# Shaping a nanobody against a sigma-70 region 4 protein

The target is an RNA polymerase sigma-70 region 4 domain-containing protein from Gemmiger.

Target sequence: METIGRKQEQALHRAELAALGRAQRKSTEPGEALPVTAADRREQVQQFLRRYRQAVAQAEDLAGEVQALRLLEDRLGSTLPPSSPALARLEQLTAQLEDQLARCLDIRAQVERVIQMVGDEQQQRILQLRYIRGMTWERIGHTLTLDERWVRRLHAKTLDSLARHMPPL

Starting nanobody, numbered sequentially rather than by an antibody scheme: QVQLQESGGGLVQAGGSLRLSCAASAALSSFLYMGWYRQAPGKERAAAAAAFVDGTTSAADSVKGRFTISRDNAKNTVYLQMNSLKPEDTAVYYCAAKGFSLSGSKYWGQGTQVTVSS

Folding the sequences together gives this model.
Amino acid sequence: METIGRKQEQALHRAELAALGRAQRKSTEPGEALPVTAADRREQVQQFLRRYRQAVAQAEDLAGEVQALRLLEDRLGSTLPPSSPALARLEQLTAQLEDQLARCLDIRAQVERVIQMVGDEQQQRILQLRYIRGMTWERIGHTLTLDERWVRRLHAKTLDSLARHMPPL
Amino acid sequence: QVQLQESGGGLVQAGGSLRLSCAASAALSSFLYMGWYRQAPGKERAAAAAAFVDGTTSAADSVKGRFTISRDNAKNTVYLQMNSLKPEDTAVYYCAAKGFSLSGSKYWGQGTQVTVSS
Repeated sequence: METIGRKQEQALHRAELAALGRAQRKSTEPGEALPVTAADRREQVQQFLRRYRQAVAQAEDLAGEVQALRLLEDRLGSTLPPSSPALARLEQLTAQLEDQLARCLDIRAQVERVIQMVGDEQQQRILQLRYIRGMTWERIGHTLTLDERWVRRLHAKTLDSLARHMPPL
Repeated sequence: QVQLQESGGGLVQAGGSLRLSCAASAALSSFLYMGWYRQAPGKERAAAAAAFVDGTTSAADSVKGRFTISRDNAKNTVYLQMNSLKPEDTAVYYCAAKGFSLSGSKYWGQGTQVTVSS
């Protein structure tokens, strides 16, 4: 029984499917439109929903850089003459962090509006816990008192429902 | 009820360019996406390009690199810049918008004819 990561196996499978899809599109004659699969439309919806947590991760990276520079400045002492490169870098990163936090708010509002398109409250709640709160499937199951496999099945059904309303591109 | 009004269609020689406009009677932020569909003679209406509320865009493979969709939120208008036009691009072009209701239909414009002569 293989104990090496299901995540590695899933990643390899997804890469294989993506490569197969690219090969099929390249082999199509000019002027012929390729069919858009249900898996492609579901993936488009999921990528949109993931944007909030991805934006938060970028904000967390920036915050870490700001904190590291502030700790370095503390060790060198606050009485040092302003070293324009170090202070300028800290100000630059701080401004980038503020811009990224504003983007996080905008993206969150957009993702929330898409989640609200789903009529079923339980399905909305699964999406909120997953894509806004960033919970693992296991924790979502515990929070909702649902079996994790059932949570994943409901999630898949919810993505399919949203995908039907995306343009077939 | 939302209304969409297209303009900018016409006759153009192959290799030429056109810009289509679609003015909406509501703020663009009220739509999940707006886009352009086209219907060539004897064919089904097909999506050509779309702009989503988050600012991302997509386009059909047949027009990728030649068609660019953009938005002007202040004017409640979506544009389709069509470059390097081919006779195969001849179609009626329809503006469409989808709101945030799963039960709601798409809103459609009346269509504007684009004819590309060889």

All structures and binding outcomes here are computed predictions, not measurements.

## Around the three binding loops

Problem: If the binder carried Leu102 to Arg, in CDR3, would its binding get stronger?

Solution: No, it is predicted to weaken. Leu102 rests against the target's Met117 and His165, whereas the mutant cannot be placed reliably. Trading that hydrophobic contact for a charge may be more than the starting interface can absorb.

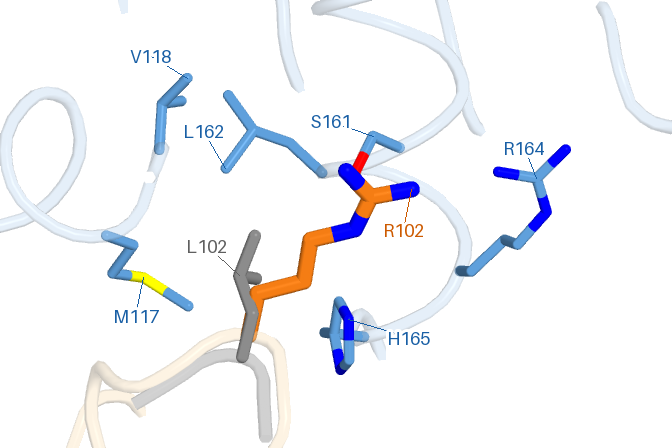
Leu102 to Arg overlaid on the earlier pose, with the old side chain gray, the new one orange, and target residues including Met117 and His165 blue. Dashes in these pictures mark polar contacts in a single prediction; the text counts only contacts that most of the models share.

Problem: Rate Ser30 to Ile, in CDR1: helps, hurts, or neutral?

Solution: It hurts predicted binding. Ser30 only grazes the target's Arg113, and the mutant has no dependable binding position. So faint a contact does not explain the loss.

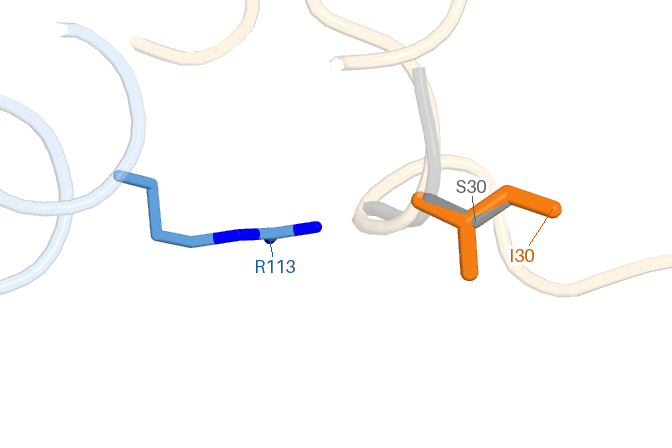
Ser30 to Ile beside target Arg113.

Problem: Is Asp54 to Tyr, in CDR2, a substitution I'd regret ordering?

Solution: Probably; modelled binding gets worse. Asp54 lies against the target's Phe48 and Arg51, forming a salt bridge with the arginine. Bulky, neutral tyrosine cannot supply that charge pair, which may be why its mutant docks uncertainly.

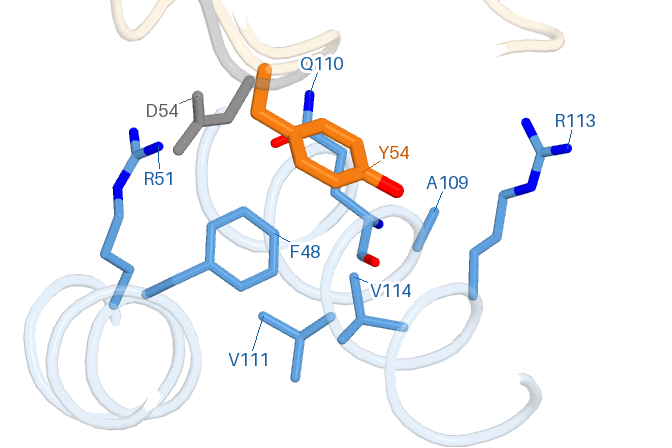
Asp54 to Tyr overlaid on the earlier pose, near target Phe48, Arg51 and Gln110.

## The target's C-terminal tail

Problem: Would Tyr33 to Trp, in CDR1, strengthen binding?

Solution: Yes, predicted binding gets far stronger, and this mutant becomes the incumbent, the best design so far and the base for further substitutions. Like tyrosine, tryptophan sits against the target's Met166 and Pro167, but it adds a hydrogen bond to the backbone of target His165. The indole NH plausibly pins the tail while the broad ring covers its nonpolar side chains.

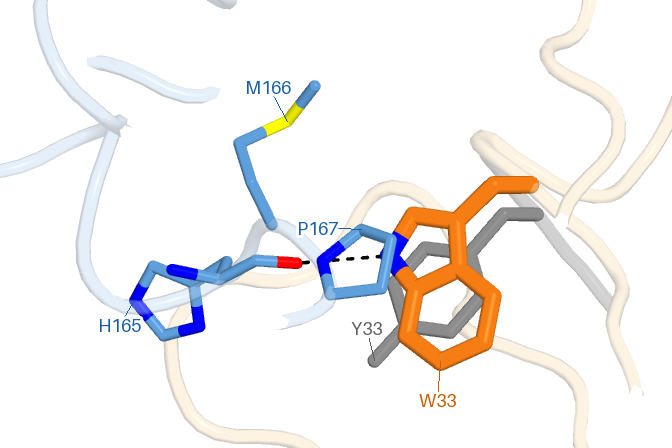
Tyr33 to Trp with target His165, Met166 and Pro167.

Problem: Does Phe52 to Arg, in CDR2, help, hurt, or make no difference?

Solution: It hurts, by prediction. Phe52 nestles against the target's Gln44, Met166 and Pro167, while arginine merely brushes these and target Phe48 and Leu169. The binder's Leu32 picks up contact with target Met166, but this largely nonpolar patch seems to prefer a ring to a flexible, charged chain.

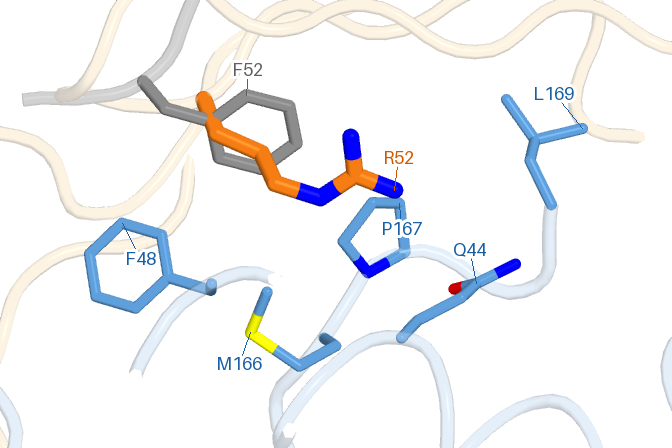
Phe52 to Arg among target Gln44, Phe48, Met166, Pro167 and Leu169.

## CDR2 between the helices and the tail

Problem: Would I regret ordering Asp54 to Asn?

Solution: Probably; computed binding worsens. Asparagine keeps the contact with target Phe48 but loses target Arg51, salt bridge included, although binder Leu32 gains target Met166. Since asparagine is nearly aspartate's size, this result and the tyrosine one together suggest that the negative charge matters.

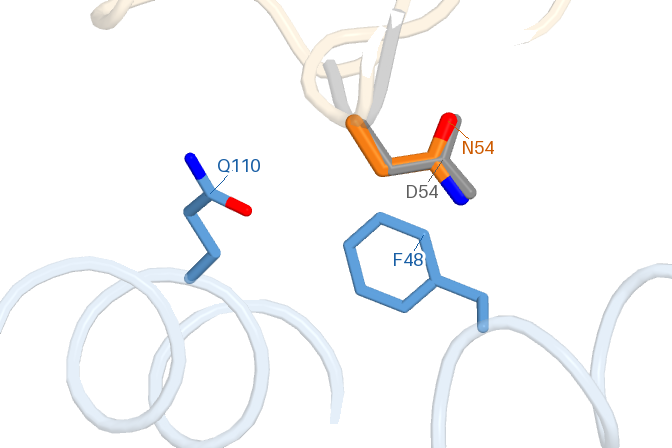
Asp54 to Asn near target Phe48 and Gln110, with the old binder overlaid on the new pose.

Problem: If the binder carried Val53 to Gln, would it bind more tightly?

Solution: No, it is expected to bind far more weakly. In the incumbent, Val53 presses against the target's Phe48 and Gln110, and its backbone hydrogen-bonds to the latter. The mutant's placement is unresolved; a longer, polar side chain may fit poorly where compact valine sits.

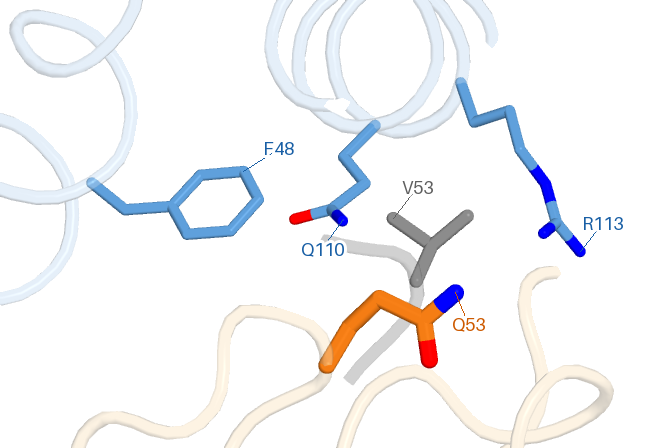
Val53 to Gln with target Phe48, Gln110 and Arg113.

Problem: Rate Ser58 to Trp: helps, hurts, or neutral?

Solution: It hurts predicted binding badly. Ser58 lies against Leu169, the target's last residue, and with tryptophan no trustworthy complex emerges. There is probably too little room for so large a ring.

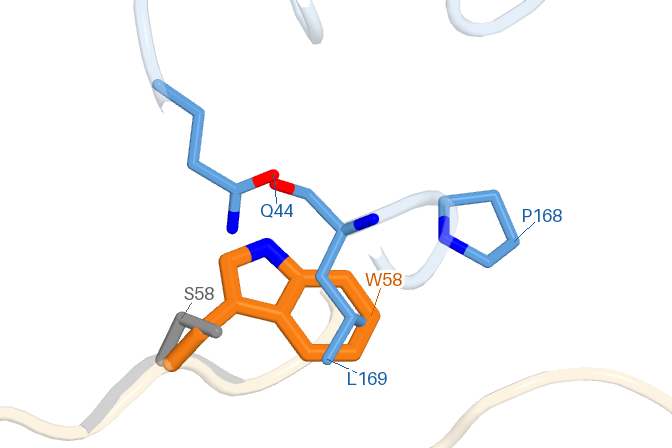
Ser58 to Trp overlaid on the earlier pose, near target Gln44, Pro168 and Leu169.

## The Met117 patch on the target and the interface rim

Problem: Is Phe100 to Gly, in CDR3, something I'd regret ordering?

Solution: Not really; predicted binding is about unchanged, and the incumbent stays. Phe100 covers the target's Arg113, Val114 and Met117, whereas glycine scarcely reaches Met117. New contacts may compensate: binder Leu32 meets target Val114 and Met166, and binder Leu102 forms a backbone-to-backbone hydrogen bond with target Met117.

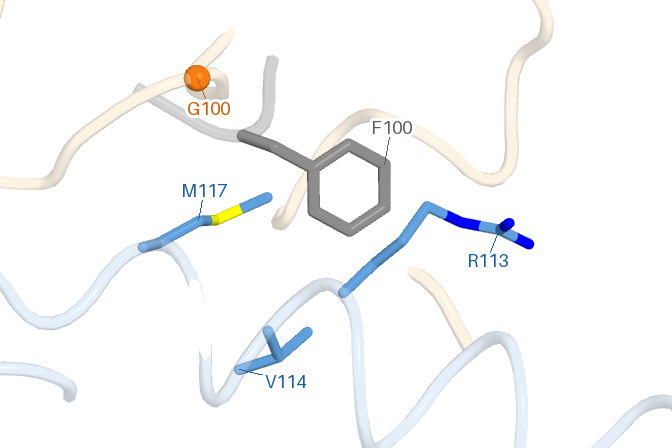
Phe100 to Gly with target Arg113, Val114 and Met117.

Problem: Would Ser101 to Thr, next along CDR3, make binding stronger?

Solution: Yes, modelled binding strengthens, and Thr101 joins Trp33 in the incumbent. Serine skims target Met117, and threonine only skims Met117 and His165. Elsewhere, binder Trp33 gains target Pro168, binder Phe52 trades target Gln44 for Phe48, and the backbone of binder Ser103 hydrogen-bonds to target His165. Threonine's branched side chain may act indirectly, by restricting the loop's shape.

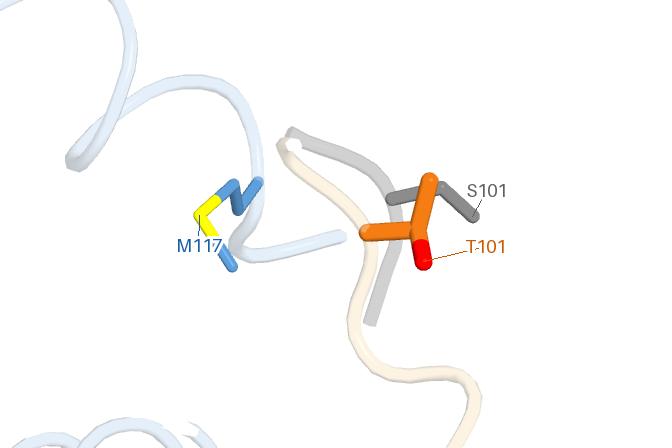
Ser101 to Thr beside target Met117.

Problem: How does Thr56 to Ile, in CDR2, rate: helpful, harmful, or neutral?

Solution: Very harmful, as computed. Threonine hardly reaches target Arg51, while isoleucine settles against it, and binder Leu32 gains target Met166. However, the contacts that binder Trp33, Phe52 and Ser103 acquired with Thr101 disappear. Closer packing at the rim may come at the expense of the wider fit.

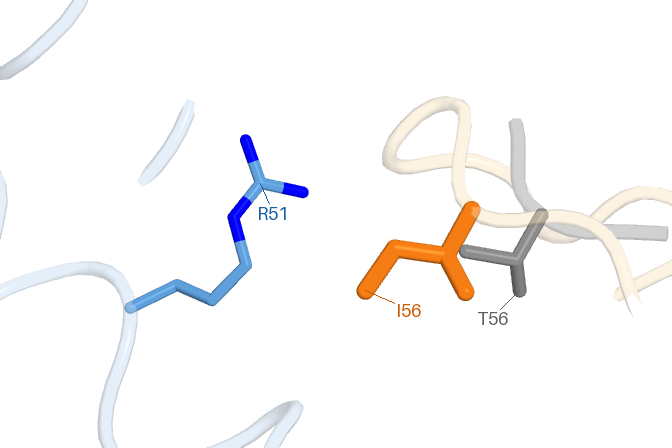
Thr56 to Ile beside target Arg51.

Problem: Would ordering Thr101 to Gly be cause for regret?

Solution: Probably; predicted binding declines. Glycine keeps only a faint touch on target Met117, and the binder shifts. Its Lys98 gains a hydrogen bond to target His165, but its Trp33 loses target Met166 and Pro168, and its Phe52 loses target Phe48. Glycine's flexibility fits the idea that threonine steadies the loop.

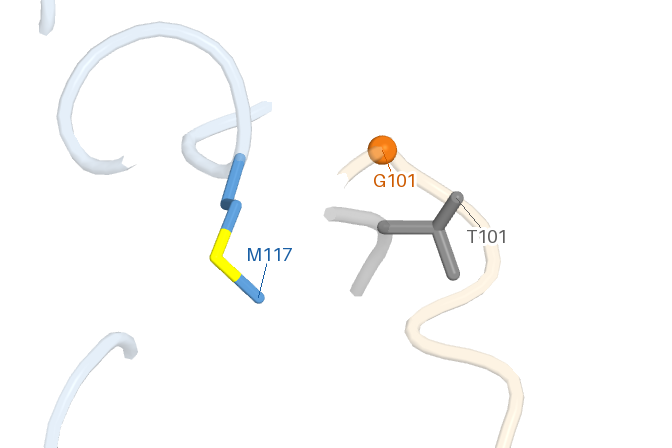
Thr101 to Gly beside target Met117.

Problem: With Trp33 and Thr101 in place, would Leu102 to Arg strengthen binding?

Solution: Yes, it is now predicted to, and this mutant becomes the incumbent. Leucine contacts the target's Met117 and His165, with a hydrogen bond from its backbone to His165. Arginine instead lies along target Met117 and Gly119 and hydrogen-bonds to the backbone of target Gln116.

Binder Phe52 returns from target Phe48 to Gln44, binder Ser58 hydrogen-bonds to that glutamine, and binder Trp33 gives up target Met166 and Pro168. The same substitution sets back the starting design, so arginine's long reach may pay off only when the binder is anchored elsewhere.

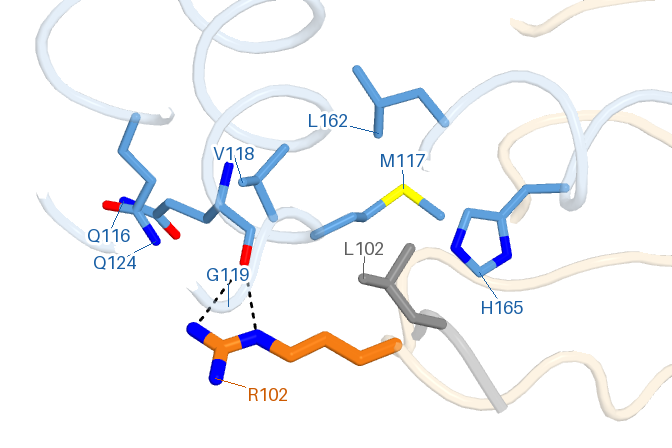
Leu102 to Arg among target residues including Gln116, Met117, Gly119 and His165.

## Around the target's His165

Problem: Rate Ser103 to Asp, in CDR3: helps, hurts, or neutral?

Solution: It is roughly neutral in the prediction, so the incumbent keeps serine. Both residues make only glancing contact with target His165, and the added charge apparently finds no partner.

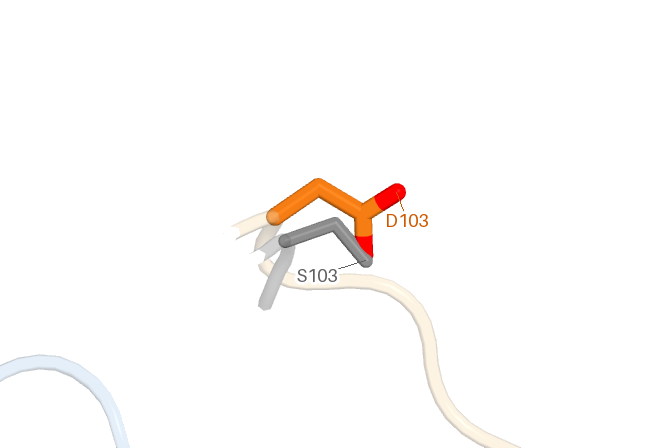
Ser103 to Asp, with no target residue close enough to be drawn.

Problem: Is reverting Trp33 to Tyr something I'd regret?

Solution: Very probably; expected binding gets far worse. Trp33 hydrogen-bonds to the backbone of target His165 and leans on target Pro167, while the mutant has no convincing docked arrangement. Both designs pairing binder Tyr33 with Arg102 share that uncertainty, suggesting that the arginine's benefit depends on tryptophan.

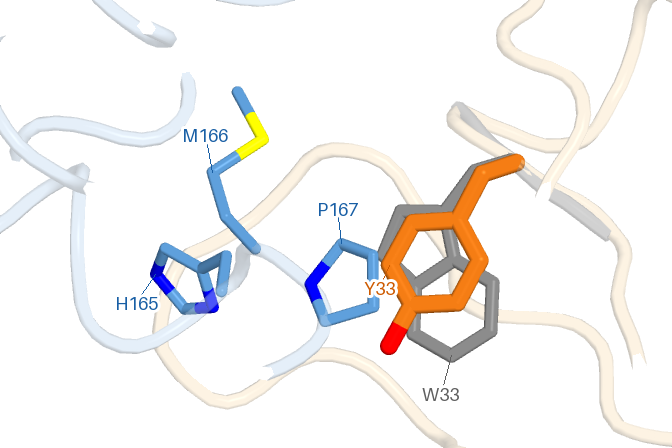
Trp33 to Tyr overlaid on the earlier pose, with target His165, Met166 and Pro167.

## The whole interface

The best design carries Tyr33 to Trp, Ser101 to Thr and Leu102 to Arg. Its interface is modelled with confidence, and its predicted binding is far better than the starting nanobody's.

Final sequence: QVQLQESGGGLVQAGGSLRLSCAASAALSSFLWMGWYRQAPGKERAAAAAAFVDGTTSAADSVKGRFTISRDNAKNTVYLQMNSLKPEDTAVYYCAAKGFTRSGSKYWGQGTQVTVSS

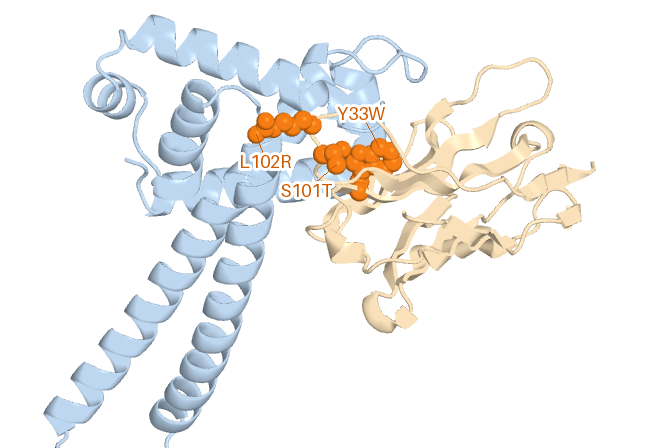
The final complex, with the target pale blue, the binder pale orange, and side chains that differ from the start as orange spheres.

The predictions favor a binder that holds the target's tail with aromatic rings: Trp33 against target Pro167, hydrogen-bonded to the His165 backbone, and Phe52 against target Met166 and Pro167. Facing the helices, they favor compact, nonpolar Val53 on target Phe48 and Gln110, and negatively charged Asp54 paired with target Arg51.

In CDR3 they favor Thr101 and, once that and Trp33 are present, Arg102 reaching the backbone of target Gln116. Binder positions 100 and 103 tolerate the substitutions tried.

On the binder, the predictions argue against a neutral residue at 54, arginine at 52, glutamine at 53 and glycine at 101. They also favor keeping the small, polar side chains at 30, 56 and 58, where each larger hydrophobic replacement lowers predicted binding.